The target is the MPT63-like domain-containing protein from Mycobacteriaceae.

Target sequence (possibly a single domain): MVLARRLARMGVLPMLTVKTLAKAAGASAAVAIAATFGGLGSAAAQSGDFNALPVDPNLLTDSLAYTAAPFIINPNGQQGVEAKYTHREGGTRSITTTILLYPNEQAAIASLSAAADQVAMPRKVAAAVGANGNLVSGTTLNGTQSTSVLTFNQGNVATTIEFDGPANDPAPEDFVIDLGKKQDTAILDWQGV

Starting minibinder: SDEEKEKDKKRMEELIKRLNELAEKLKKYIDKFGGVGNFDYLTFDLDAEVTFPASNLDDAEEYLKLLEEFFKLRKEYKKIRNKYW

Modelled complex:
């Protein structure tokens, strides 16, 4: 602010623009001097490289709390990827992200309904993630764990993110949605949109 | 421990309340100066651009102060949340 006030008194600075970008900044505060964050449009994963597609939960928290298992490429012979992340603390907490390509958007949408069949005593809410976002929360069928299943599509790409943990410590909804939104953004970038 | 979890839960609830208060203050500045802003009250994601005329640099200073506090508290909230998830 001291520099901005000096420049304004000299008639050099007619205005000050402050910009924040959730994708680029993470936890960083915006700076009034425009370093352009939009100049590095992600040319990430192109042409079906599924290894780059799953979002690492550690990026959301700026931590090393999660350990990733080797990704399963083309699970069950279908084009896509499955990633499993296990939390280092608290035992049985895990996140499983499954991203599958379908022949068309209708097929991707149709696949979403089956993902919640493994949730007992389900509570369903719409989720503002991708298209047709839905969150189903409850327990595993044997009642021993909490489970939350986020499903959404982006065109012909269907995504399921399953959060499994202690029955008394379900995944917080804000964390679930935060990860889902970051995953949808990565899918859009991967598609070149 | 159960005691640590209860303290963390209370702190997270306090942080959510303060983050919502800061978001409302930030939104008022964005609206006042005809800025563009997208704020997600569930994830506390903020994409915004606000321009302050040289005659309103006191408002710009307050906005930057609020923004700094918002991101500091959001980082603390996410750090506590990630102890468990």
């Amino acid at each position: 602010m001291v520099l901005a006030r000096r420049l304004a008194r000299m008639g050099v600075l007619p205005m000050l623009t402050v910009k924040t970008l959730a994708k680029a900044a993470g936890a960083s505060a915006a700076v009034a001097i425009a370093a352009t964050f939009g100049g590095l449009g992600s040319a990430a994963a192109q042409s079906g490289d599924f290894n780059a597609l799953p979002v690492d939960p550690n990026l959301l928290t700026d931590s090393l709390a999660y350990t990733a298992a080797p990704f399963i490429i083309n699970p069950n012979g279908q084009q896509g990827v499955e990633a499993k992340y296990t939390h280092r603390e608290g035992g049985t907490r895990s996140i499983t992200t499954t991203i599958l390509l379908y022949p068309n958007e209708q097929a991707a949408i149709a696949s979403l309904s089956a993902a919640a069949d493994q949730v007992a005593m389900p509570r369903k809410v719409a989720a503002a993630v991708g298209a047709n976002g839905n969150l189903v929360s409850g327990t595993t069928l044997n009642g021993t764990q909490s489970t939350s299943v986020l499903t959404f599509n982006q065109g012909n790409v269907a995504t399921t993110i399953e959060f499994d943990g202690p029955a008394n410590d379900p995944a917080p909804e804000d964390f679930v949605i935060d990860l889902g939104k970051k995953q949808d953004t990565a899918i859009l970038d991967w598609q070149g949109v | 421990s159960d005691e640590e979890k209860e303290k963390d839960k209370k702190r997270m609830e306090e942080l959510i309340k303060r983050l919502n208060e800061l978001a409302e203050k930030l939104k008022k500045y964005i609206d006042k100066f005809g800025g563009v802003g997208n704020f997600d009250y569930l994830t506390f994601d903020l994409d915004a651009e606000v321009t302050f005329p040289a005659s309103n640099l006191d408002d710009a200073e307050e906005y930057l102060k609020l923004l700094e506090e918002f991101f500091k508290l959001r980082k603390e909230y996410k750090k506590i949340r990630n102890k468990y998830w």

All structures and binding outcomes here are computed predictions, not experimental measurements.

## Step 1: Y77H+W85N

The starting design is the first reference. Its Tyr77, in helix 2, hydrogen-bonds to target Asp174, and its terminal Trp85 nestles among target Arg93, Phe163, Pro172, Phe175 and their neighbours. Owing to Y77H+W85N, the complex is predicted to weaken greatly. No reliable pose emerges. Losing the broad indole surface is a plausible cause, but the two effects cannot be separated.

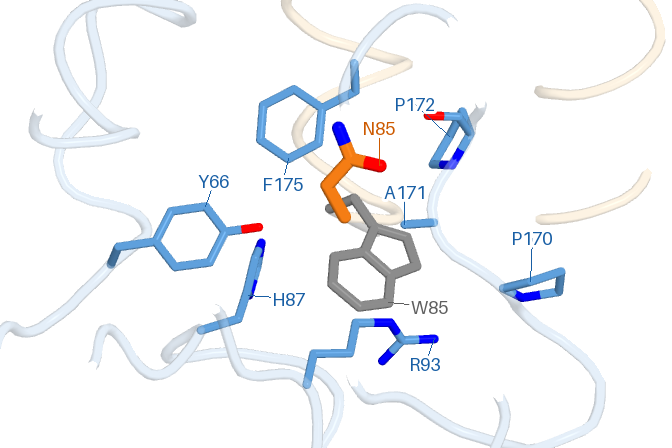
W85N overlaid on the earlier pose near target Arg93, Pro172 and Phe175, with the old side chain gray, the new one orange and target residues blue. Each close-up shows one of several predicted models, with close polar atoms joined by dashes; the text follows the consensus of the predictions, so the two can differ.

## Step 2: E68D+Y77F

In binder helix 2, this pair shortens Glu68, which has no steady contact, and removes the hydroxyl from Tyr77, the partner of target Asp174. I'd call E68D+Y77F a predicted loser for binding. The pose is uncertain, so the missing hydrogen bond is only a suspected cause.

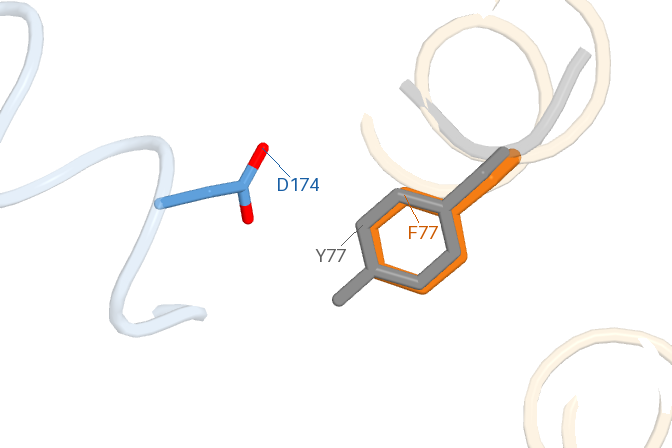
Y77F beside target Asp174.

## Step 3: F52W+W85Y

Binder loop residue Phe52 pairs its backbone with target Leu16 and leans on Val18, while binder Trp85 occupies the patch around target Pro172. After F52W+W85Y, the binder is expected to bind as before, and the reference stands.

Trp52 keeps both contacts. Tyr85 covers less of the patch but hydrogen-bonds to target Asp169, which also gains salt bridges from binder Lys5 and Lys9. These gains may offset the smaller ring.

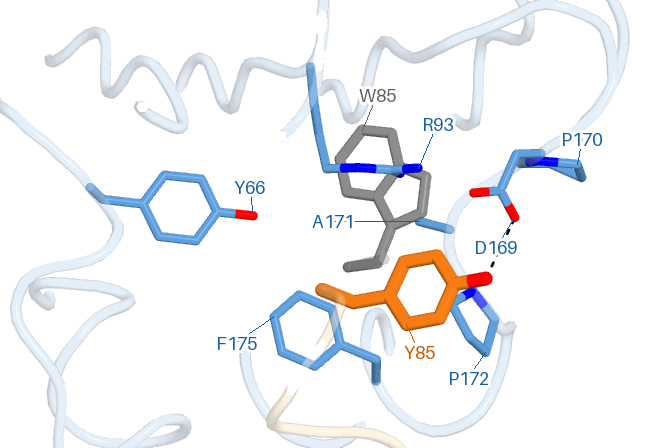
W85Y among target Arg93, Asp169, Pro172 and Phe175.

## Step 4: L42Q+L46I

Binder Leu42, in a loop, rests against target Asp174 and Ile177, and the backbone of binder Leu46, in strand 2, bonds to target Thr20. The complex bearing L42Q+L46I is predicted to be tighter than with the reference, and both substitutions carry forward.

Gln42 still touches target Ile177 and adds hydrogen bonds to Glu173 and the Ala126 backbone. Ile46 lies against target Thr20 and pairs backbones with Ala22. An amide may suit this partly polar surface better than leucine, though either substitution could be responsible.

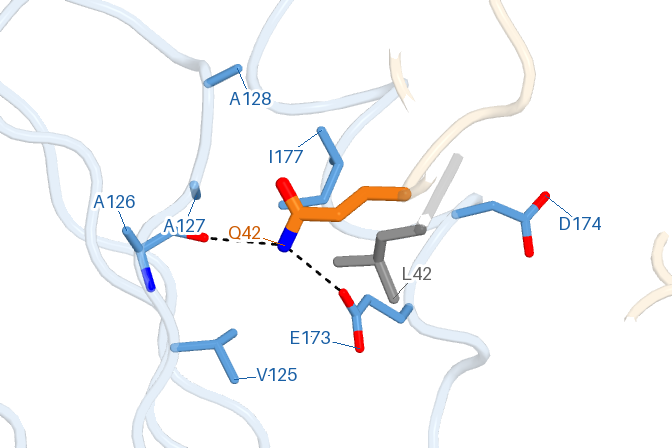
L42Q near target Ala126, Glu173 and Ile177.

## Step 5: N82Y

Binder Asn82, late in helix 2, sits against target Thr61. Owing to N82Y, the complex is expected to weaken sharply. The binder cannot be placed with confidence, perhaps because the ring is too large for this spot.

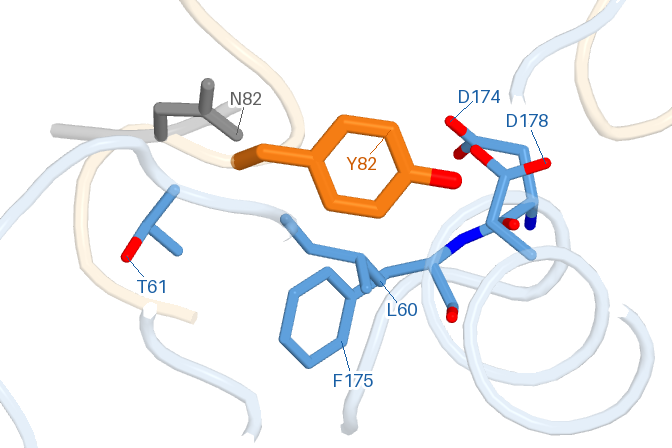
N82Y overlaid on the earlier pose near target Leu60, Thr61 and Phe175.

## Step 6: I46F

Binder Ile46 touches target Thr20 and pairs backbones with Ala22. I'd call I46F neutral for predicted binding, so isoleucine stays. Phe46 preserves both interactions, as suits a contact that relies partly on the main chain.

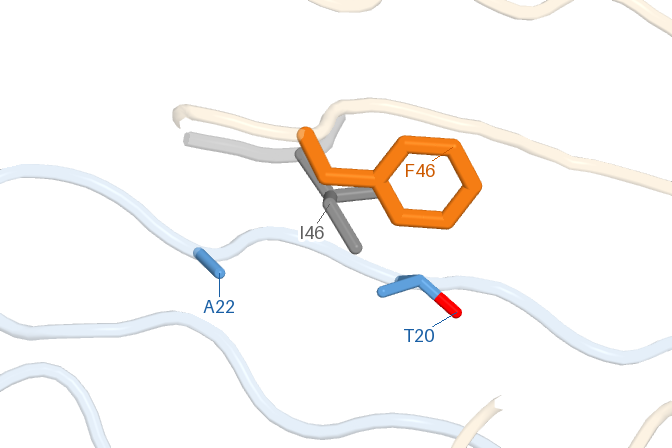
I46F beside target Thr20 and Ala22.

## Step 7: K5R

Lys5, in binder helix 1, has no steady target contact. After K5R, the binder is predicted to bind more tightly and becomes the reference. The arginine only grazes target Asn168 and Asp169. Its broader charged group may favor the nearby carboxylate, but such faint contact does not fully explain the gain.

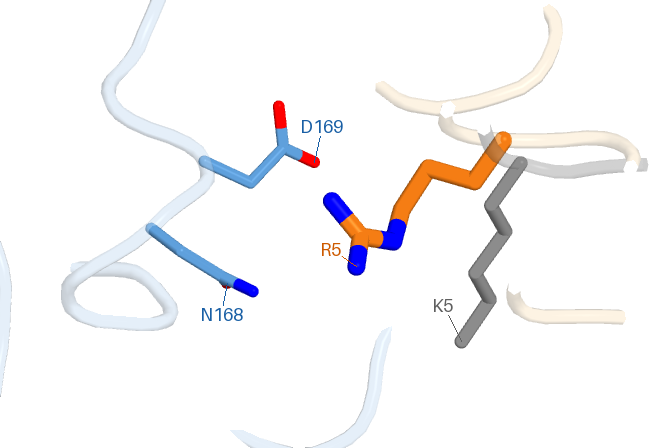
K5R near target Asn168 and Asp169.

## Step 8: L67K

Leu67, in binder helix 2, lies against target Thr20. The complex bearing L67K is modelled as tighter than with the reference, and the substitution is kept.

Lys67 hydrogen-bonds to the backbone of target Lys19, which a leucine side chain cannot do. Elsewhere, binder Gln42 gains a bond to the target Ala128 backbone and binder Phe44 meets target Asp174, while some contacts with target Leu21 and Ala22 vanish. The benefit may therefore be partly indirect.

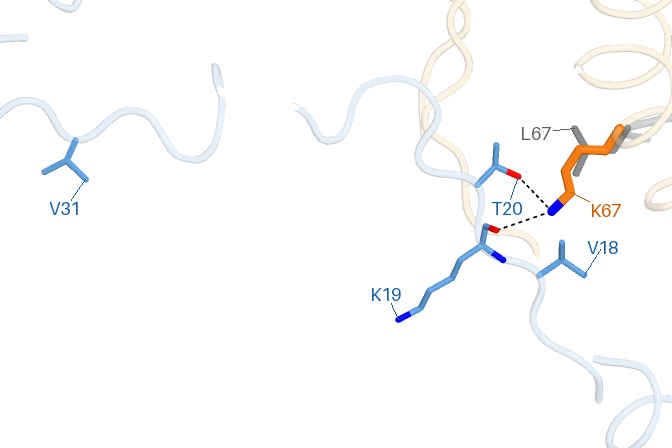
L67K near target Val18, Lys19 and Thr20.

## Step 9: D45L

Asp45, in binder strand 2, now has no steady partner. With D45L, the complex is predicted to hold as before, and aspartate stays. Leucine finds no partner either, suggesting that charge matters little here.

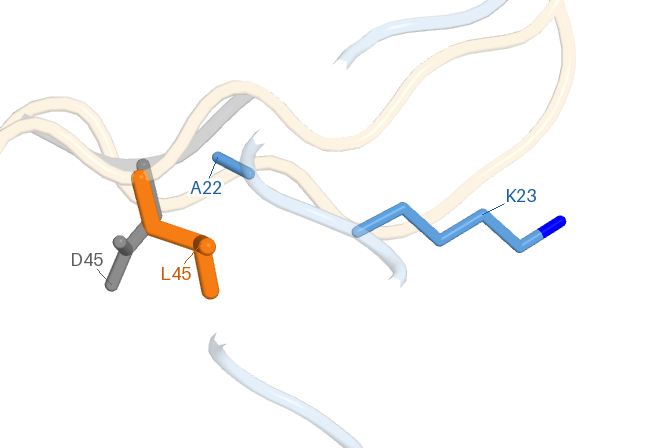
D45L near target Ala22 and Lys23.

## Step 10: K9R+M12D

In binder helix 1, Lys9 hydrogen-bonds to the target Asn168 backbone and Met12 brushes target Pro172. I'd call K9R+M12D a heavy loser for predicted binding. No dependable pose results. A carboxylate may be unwelcome beside this proline-rich, acidic stretch of the target, although the arginine could also contribute.

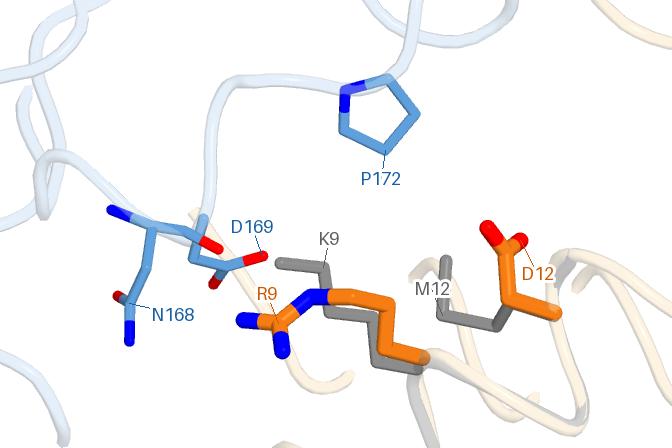
K9R+M12D overlaid on the earlier pose near target Asn168, Asp169 and Pro172.

## Step 11: N82Q

This substitution lengthens binder Asn82, still against target Thr61, by one methylene. After N82Q, the binder is predicted to bind much more loosely.

Gln82 has no steady contact, and the pose shifts, breaking the salt bridge from binder Asp40 to target Lys181. Taken with the tyrosine result, this suggests little room for anything larger than asparagine.

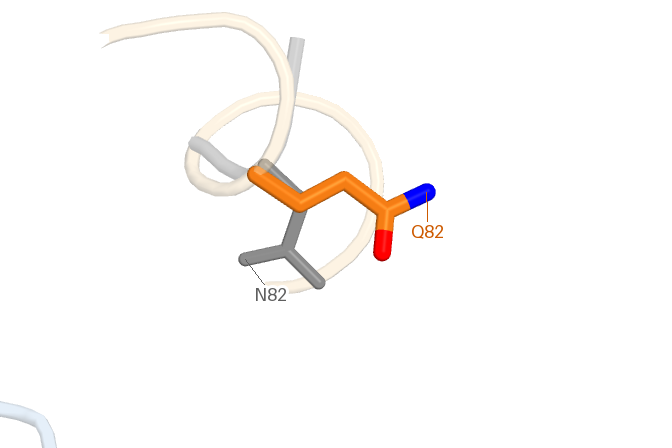
N82Q with the old binder overlaid on the new pose and no target residue near enough to draw.

## Step 12: I46S+R74P

Binder Ile46 now only skims target Thr20, and Arg74, in binder helix 2, has no steady contact. The complex bearing I46S+R74P is expected to be far looser than with the reference.

Ser46 contacts target Thr20 and Ala22, and Pro74 finds no partner, but binder Gln42 loses its hold on target Ala126, Ala128 and Ile177. Proline may distort the helix, though its effect is not isolated.

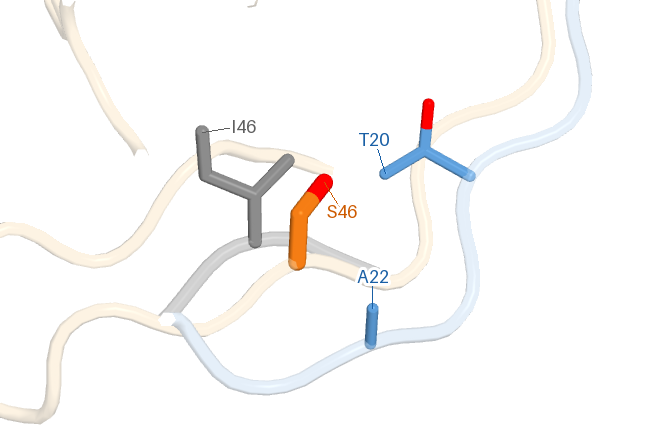
I46S beside target Thr20 and Ala22.

## Step 13: Q42F+F52M

Binder Gln42 bonds to the target backbone at Ala126 and Ala128 and touches Ile177, while binder Phe52 contacts target Leu16 and Val18. Owing to Q42F+F52M, the modelled complex weakens greatly.

Phe42 retains only the Ile177 contact, and Met52 only the backbone bond to Leu16. A phenyl ring cannot replace the amide's hydrogen bonds, a likely cost, but the lost packing at position 52 may also count.

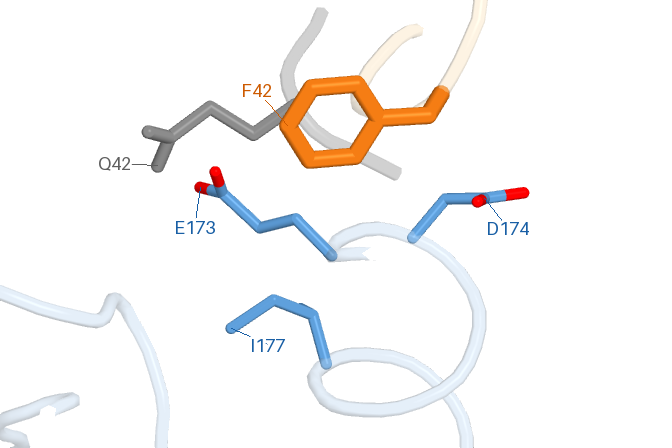
Q42F near target Glu173, Asp174 and Ile177, with the old binder overlaid on the new pose.

## Step 14: R74F

Binder Arg74, without a steady partner, now changes alone. I'd call R74F neutral for expected binding, and arginine stays. Phe74 also makes no lasting contact, so the loss in step 12 probably does not stem from removing this charge.

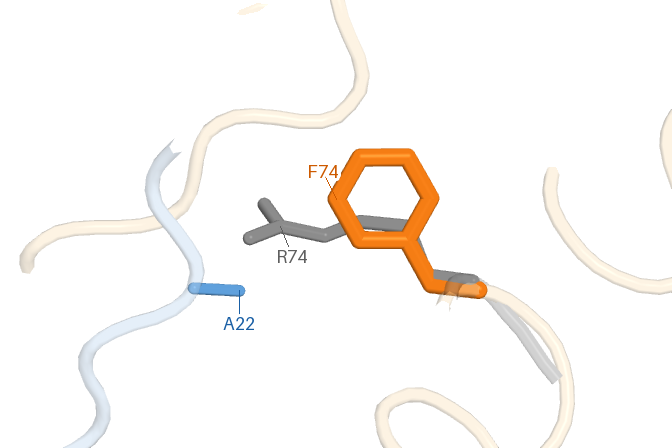
R74F near target Ala22.

## Step 15: T51P

Binder loop residue Thr51 touches target Met15 and hydrogen-bonds to Thr17. After T51P, the binder is expected to bind more tightly and becomes the reference.

Pro51 has no steady contact. The pose shifts, and binder Glu49 and Val50 let go of target Thr17 to Lys19. Proline may stiffen the loop usefully, but the contacts do not explain the gain.

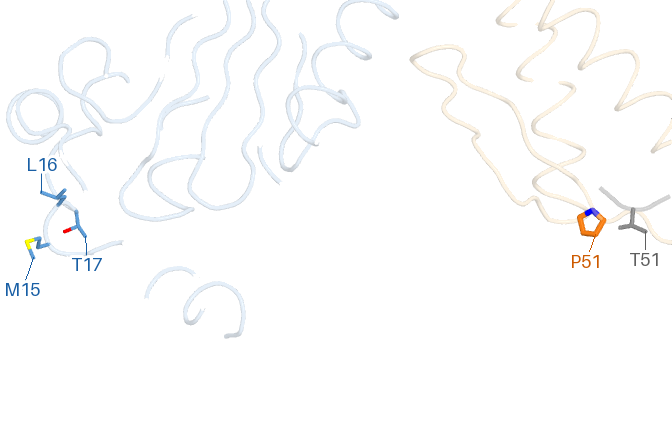
T51P near target Met15, Leu16 and Thr17.

## Step 16: Y77F

Binder Tyr77 both hydrogen-bonds to and rests against target Asp174. The complex bearing Y77F is predicted to be far looser than with the reference.

Phe77 still touches Asp174 but cannot form the bond, and the pose shifts. Since only the hydroxyl is removed, that bond appears important, consistent with steps 1 and 2.

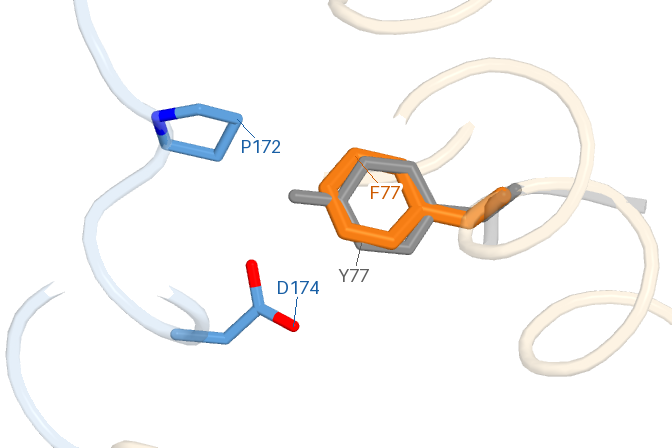
Y77F near target Pro172 and Asp174, with the old binder overlaid on the new pose.

## The resulting design

The best design carries K5R+L42Q+L46I+T51P+L67K. It is predicted to bind far better than the start, with a confidently modelled interface.

Final sequence: SDEEREKDKKRMEELIKRLNELAEKLKKYIDKFGGVGNFDYQTFDIDAEVPFPASNLDDAEEYLKLKEEFFKLRKEYKKIRNKYW

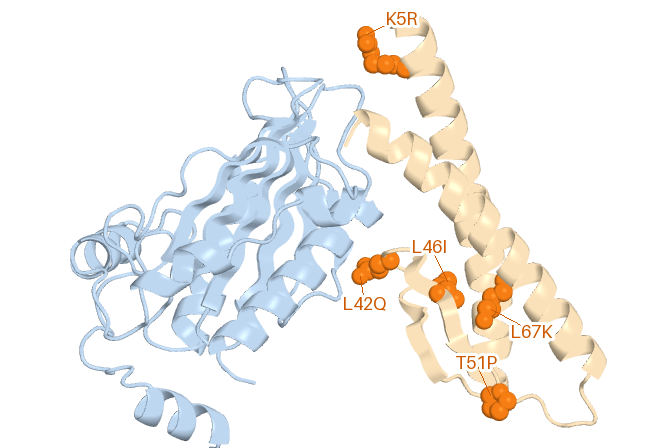
The final complex, with the target pale blue, the binder pale orange and substituted side chains as orange spheres.

## What this target wants

The predictions favor a binder centred on the target's Asn168 to Lys181 stretch. Target Asp174 takes a hydrogen bond from binder Tyr77, a salt bridge from Arg81 and packing from Phe44. Binder position 85 suits an aromatic ring against target Arg93, Pro172 and Phe175, and position 82 a compact asparagine against target Thr61.

Around this core, the models favor glutamine at binder position 42 to bond to the target backbone, aspartate at 40 for target Lys181, and basic residues at 5 and 9. Lysine at 67 and proline at 51 are also predicted to help, although the final pose keeps no steady contact with the target's N-terminal segment.

The predictions disfavor removing the hydroxyl at binder position 77 or enlarging residue 82. With less certainty, since each comes from a paired substitution, they also argue against a small polar residue at 85, an acid at 12, phenylalanine at 42 and proline at 74.